Biochemist: The target is Septicolysin, from Allomuricauda.

Target sequence: MTIVEALKEKNQLVRNILELQNRISSYNCVIEGNPRAYDPKEVMAELNNTIEELISIKTRITRANQPVQEKIYRLSELKTQIRFLKNIPTTEGKAPLGKSLYSKSETYVWESSIKTQERDKSVVELGNEISKIQQELDAHNYKTTI

Starting minibinder: GFKKLTKKIAKELAKKYAKKIEEAGPPFYDDAFEAAAYEMNDMGYSADQIQEVIEIIAKEYPDLKHVMWGFYEN

Predicted starting complex, target first:
């Protein structure tokens, strides 16, 4: 089974767990004399088995991802840095001190060290690296078996 | 029982959890989805109601569709 197939199965197990939990909650207490559609003790046994399957498949996915762990961490950090870069102010020339509606429009002459063009180029370069790593991780997920 | 899931609430939940999943990133999409499913269940929503939210996410955030496969295809 590939990692893609395992992720699909893992999500199906989560859905099954929620349904089994609901069955237990719905039929554990009944009005005296009313029938139960499910035996809560039998459903609990099935739930415990499903949880063990979930633990097992999550563990196998994690082990299969060990060879790409650096790429996983790098992708996460690059996404954080691109958000940071996009938010760097690069104000240069005449601009007001703030954007408050209650401030007068006094202007100052600002200078920037990292220019807008440099920031925007860095954003593009990080975006390209992020896309490349995503493609490599997607290929890993479609090819690697657990 | 379960809470009522209005169209408005479903859209609000979809936006909330799509953002959380995107912020988690590709290696953690699955964990973020699992957490979202359990959190919505704790709020009082059934698996079928959670699937309704997930269908909205898949439609409006198509890059996340594959993260939620086995759940919303049922």

Structural biologist: All the structures and binding changes here are computed predictions, not experimental observations.

Biochemist: What does the binder mutation D30->N do?

Structural biologist: Predicted affinity increases greatly, and this mutant becomes the parent. Both side chains lie against target L7 and K10, but asparagine replaces the salt bridge to K10 with hydrogen bonds to K10 and N11. Binder D31 now pairs with that lysine, so the amide probably adds a partner without leaving the charge unmatched.

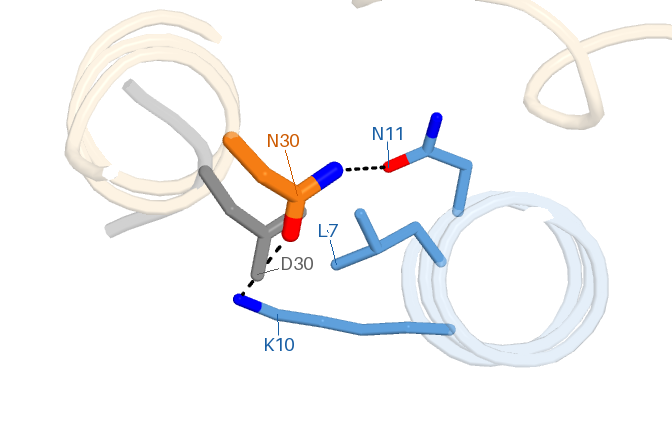
Binder D30->N beside target L7, K10 and N11, with the old side chain gray, the new one orange and target residues blue. The close-ups each come from a single predicted structure, whose polar contacts are dashed; only those that persist from model to model count as bonds in the text.

Biochemist: And I50->L, in the third helix?

Structural biologist: It is predicted to be damaging, so isoleucine stays. Either isomer only grazes target L18, and binder F71 gains contact with target N11, which leaves the decline unexplained.

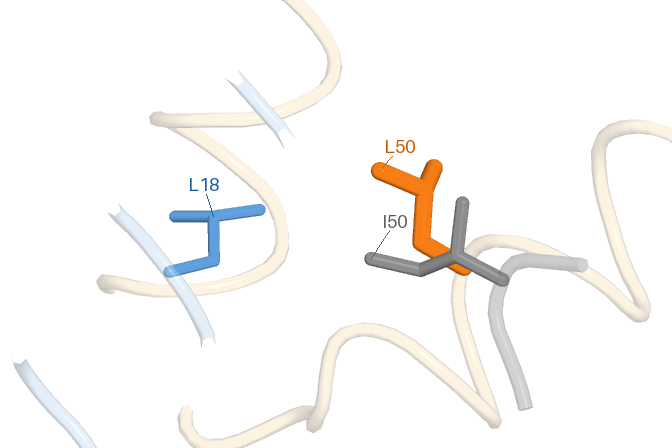
Binder I50->L near target L18.

Biochemist: What about N30->D with N41->Q?

Structural biologist: The modelled interaction gets weaker, and the parent stands. The longer Q41 still touches target L18 and reaches a hydrogen bond with target Q21. However, D30 gives up the bond to target N11, and binder D31 loses its salt bridge. Those losses may outweigh the gain.

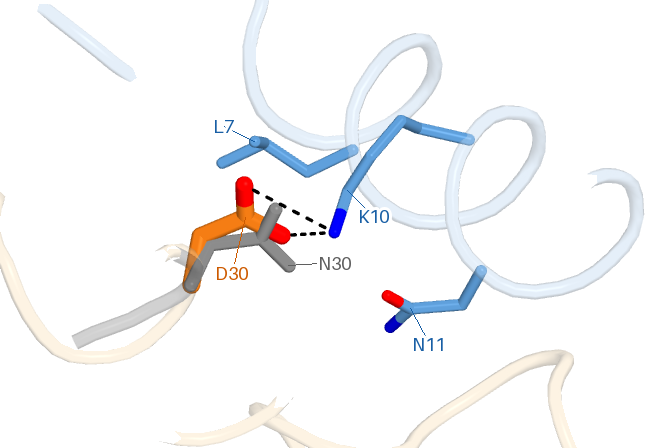
Binder N30->D with target L7, K10 and N11.

Biochemist: How do F2->W, P27->A and A47->D fare together?

Structural biologist: They are predicted to be severely deleterious and are dropped. In the parent, these positions rest against target N22, I72 and R15, respectively. The mutant cannot be placed reliably on the target, so I can neither describe its contacts nor blame one mutation.

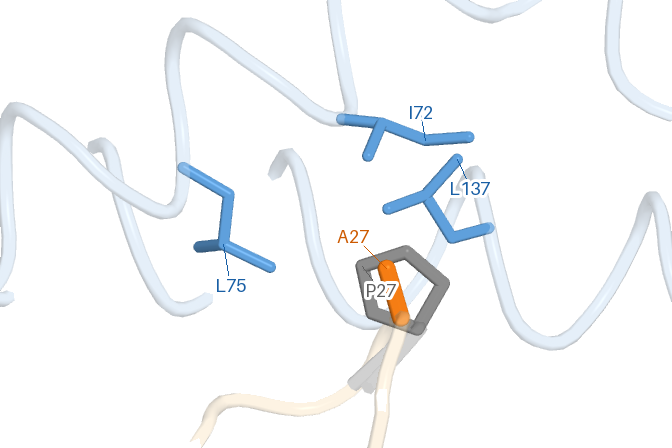
Binder P27->A, overlaid on the parent's pose, with target I72, L75 and L137.

Biochemist: Suppose the mutations are F28->L, N30->D and Y72->L.

Structural biologist: Predicted affinity decreases, so none is kept. Leucine loses the contact that the larger F28 ring makes with target I72. D30 again lacks the bond to target N11, and binder D31 loses its pairing, although binder E73 gains one with target K8. Position 72 of the binder has no consistent contact either way.

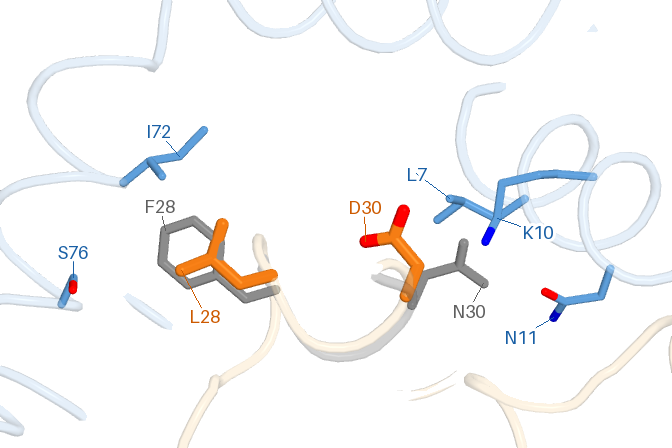
Binder N30->D and F28->L with target L7, K10, N11, I72 and S76.

Biochemist: What happens with N41->Q and W69->Q?

Structural biologist: The modelled interface improves, and both pass into the parent. Q41 adds its hydrogen bond to target Q21 while staying against L18. Q69 preserves the tryptophan's contact with target K8 and its backbone bond to N11. The added bond is a plausible cause, but neither mutation appears alone.

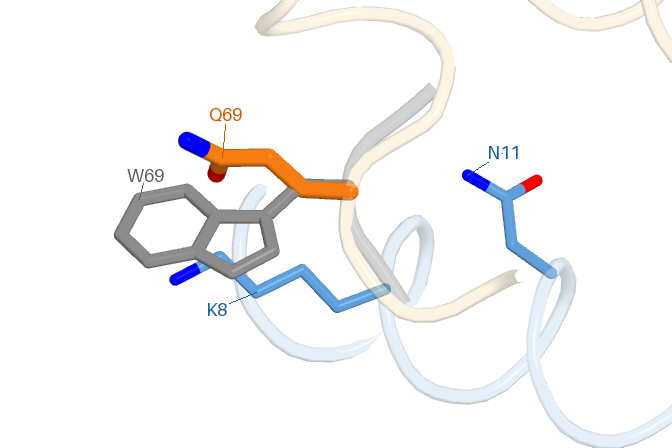
Binder W69->Q beside target K8 and N11.

Biochemist: And G25->D with A47->Q?

Structural biologist: Predicted affinity decreases sharply, leaving the parent unchanged. Glycine hardly meets the target, whereas D25 forms a salt bridge with target K79 and bonds to the backbone of S76. Q47 spreads from target L18 onto R15 and E19. Binder P27 loses target L75, but the contacts don't explain so large a fall. Perhaps these sites need small residues.

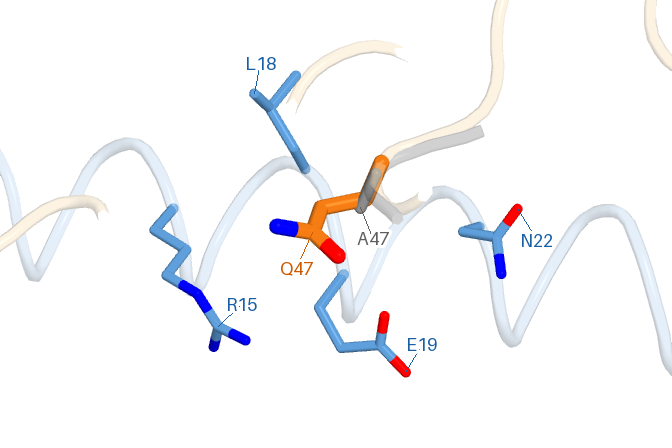
Binder A47->Q among target R15, L18, E19 and N22.

Biochemist: What does N30->D do alone in this parent?

Structural biologist: It is predicted to be deleterious, so N30 stays. Aspartate pairs with target K10, but binder D31 stops doing so, and the bond to target N11 disappears. This suggests that a neutral amide beside one acid suits this patch better than two adjacent acids.

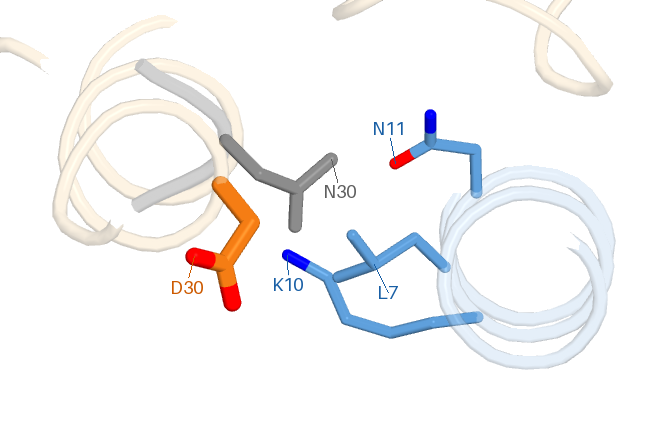
Binder N30->D next to target L7, K10 and N11.

Biochemist: How about E34->Q and D48->E?

Structural biologist: The modelled interface deteriorates badly, and both are discarded. E34 bridges target K10 and K58 through its charge, whereas glutamine offers them only hydrogen bonds. E48 keeps its charge yet loses the salt bridge to target R15, merely brushing N22. Charge may matter at the first site and length at the second, though their effects aren't separated.

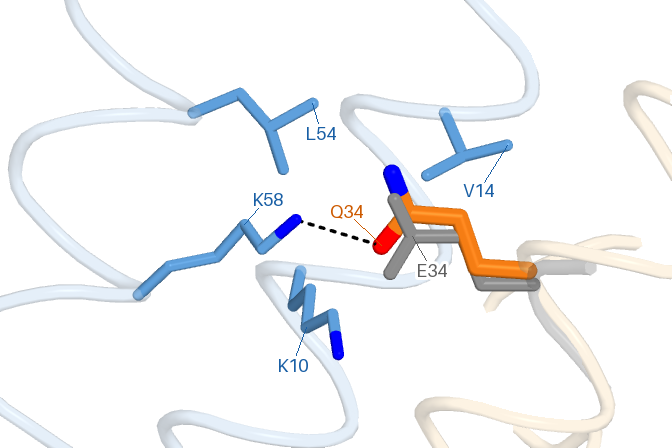
Binder E34->Q with target K10, V14, L54 and K58.

Biochemist: What comes of D31->L, S46->A and A47->G?

Structural biologist: That combination is predicted to be very damaging and isn't kept. No trustworthy bound arrangement emerges. Leucine cannot reproduce D31's salt bridge to target K10, and glycine lacks the methyl that A47 sets against target L18, so either could contribute. S46 only skims target N22 in the parent.

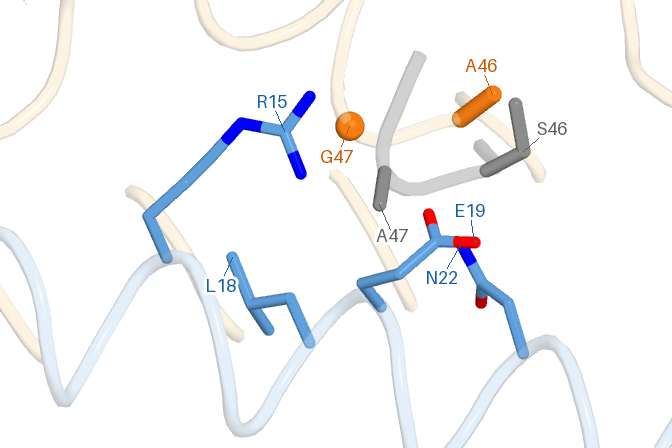
Binder A47->G and S46->A near target R15, L18, E19 and N22.

Biochemist: And F28->L paired with E34->A?

Structural biologist: The modelled interaction gets much weaker, so the parent remains. The mutant's placement is uncertain, but it lacks both the ring that meets target I72 and the carboxylate that pairs with target K10 and K58. It may be losing two anchors at once.

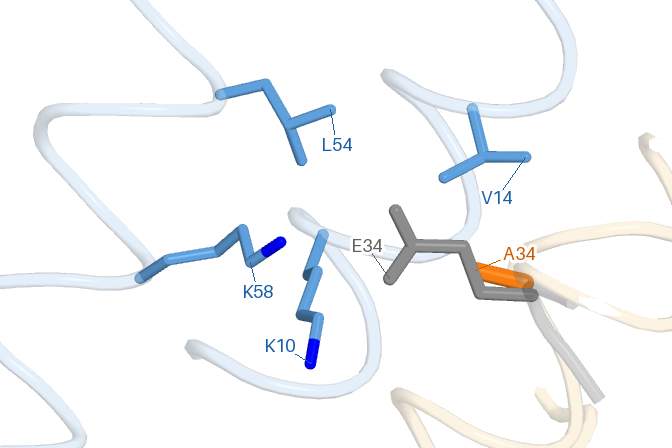
Binder E34->A with target K10, V14, L54 and K58.

Biochemist: What about F2->S, G25->Q and Q69->E?

Structural biologist: Predicted affinity decreases, and none carries forward. Q25 gains a hydrogen bond to target S76, and E69 a salt bridge to target K8. Meanwhile, serine loses F2's contact with target N22, and binder P26 and P27 leave target Q134 and L75. The new polar bonds apparently don't repay the lost packing.

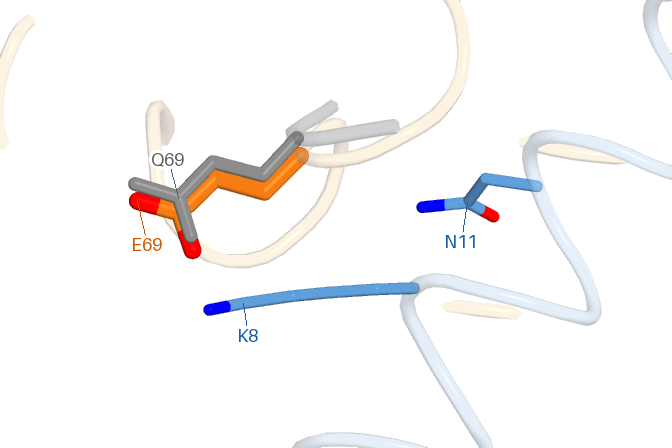
Binder Q69->E beside target K8 and N11.

Biochemist: What does A37->V do in the second helix?

Structural biologist: It is predicted to be neutral, and the parent keeps alanine. A37 sits at the edge of contact with target V14 and L18. The bulkier valine reaches L18, but binder E34 and F71 lose their packing against V14, possibly an even trade.

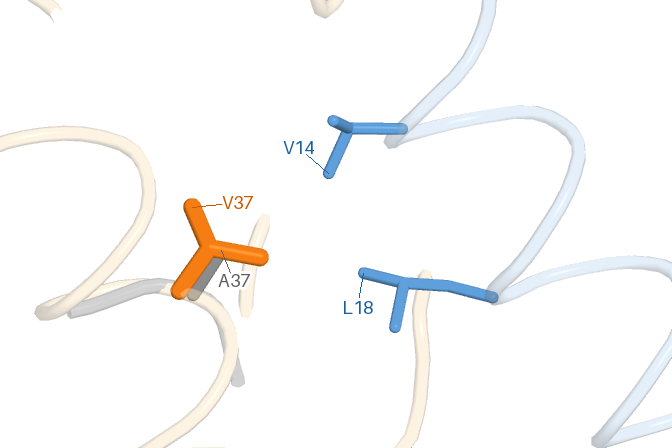
Binder A37->V facing target V14 and L18.

Biochemist: And Y29->N, I54->V and I56->A together?

Structural biologist: They are predicted to be beneficial, making this mutant the parent. None of these positions touches the target consistently, before or after. Elsewhere, binder A24 gains a backbone hydrogen bond to target K79, binder P27 exchanges target L75 for L137, and binder P26 leaves target Q134. The smaller side chains may let that region settle differently, but no single mutation can take credit.

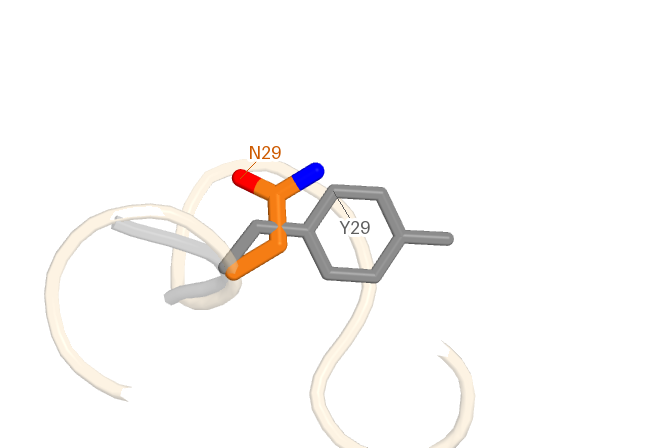
Binder Y29->N, with no target residue near enough to be drawn.

Biochemist: How does I9->E with A37->V compare?

Structural biologist: Predicted affinity is essentially unchanged, so neither is adopted. Position 9 has no lasting target contact with either side chain. V37 again meets target L18, while binder E34 and Y38 lose target V14, and binder A47 loses target E19.

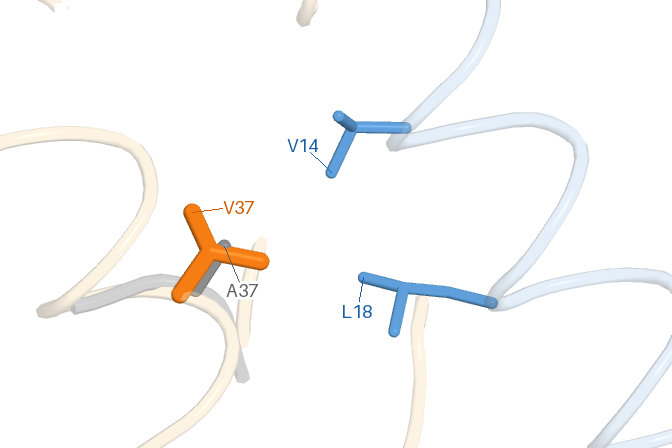
Binder A37->V near target V14 and L18.

Biochemist: And A37->V with H66->P?

Structural biologist: The pair is predicted to be tolerated, without a gain, and the parent stands. Neither histidine nor proline at 66 engages the target steadily. Valine's contact with target L18 again seems offset as binder E34 and Y38 lose their packing against target V14.

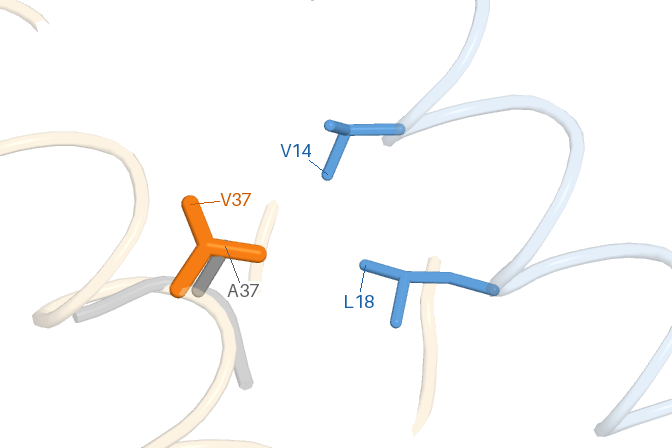
Binder A37->V alongside target V14 and L18.

Biochemist: Which design is best overall?

Structural biologist: The one carrying Y29->N, D30->N, N41->Q, I54->V, I56->A and W69->Q. Its predicted affinity is far above the starting design's, and its interface is modelled with confidence.

Final sequence: GFKKLTKKIAKELAKKYAKKIEEAGPPFNNDAFEAAAYEMQDMGYSADQIQEVVEAIAKEYPDLKHVMQGFYEN

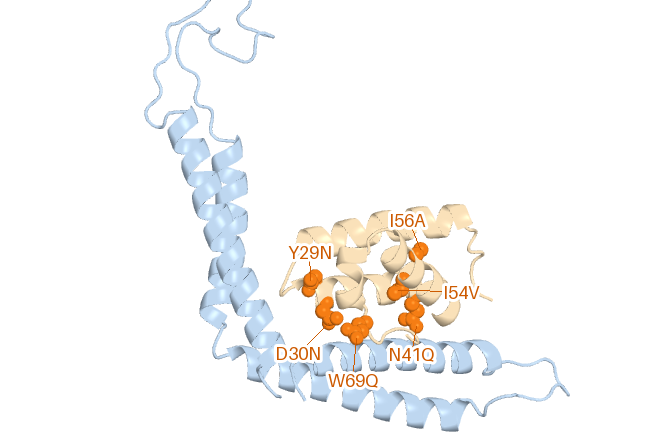
The whole final complex, with the target pale blue, the binder pale orange and side chains that differ from the start as orange spheres.

Biochemist: So what does this target want from a binder?

Structural biologist: The predictions favor an amide at binder position 30, bonding to target K10 and N11, which is the clearest single-residue preference. They also favor acids facing the target's positive charges: D31 at K10, E34 at K10 and K58, and D48 at R15. Binder Q41 and Q51 add hydrogen bonds to target Q21 and R15. For nonpolar packing, binder Y38, I50 and F71 cover the patch at target V14 and L18, while binder P27 and F28 meet target I72.

The predictions disfavor aspartate at binder position 30 and leucine at 50, and valine at 37 adds nothing. Less certainly, since these mutations come in groups, they argue against neutralizing E34, lengthening D48, removing the rings of F2 and F28, or replacing the small G25 and A47, even where a larger residue makes more contacts.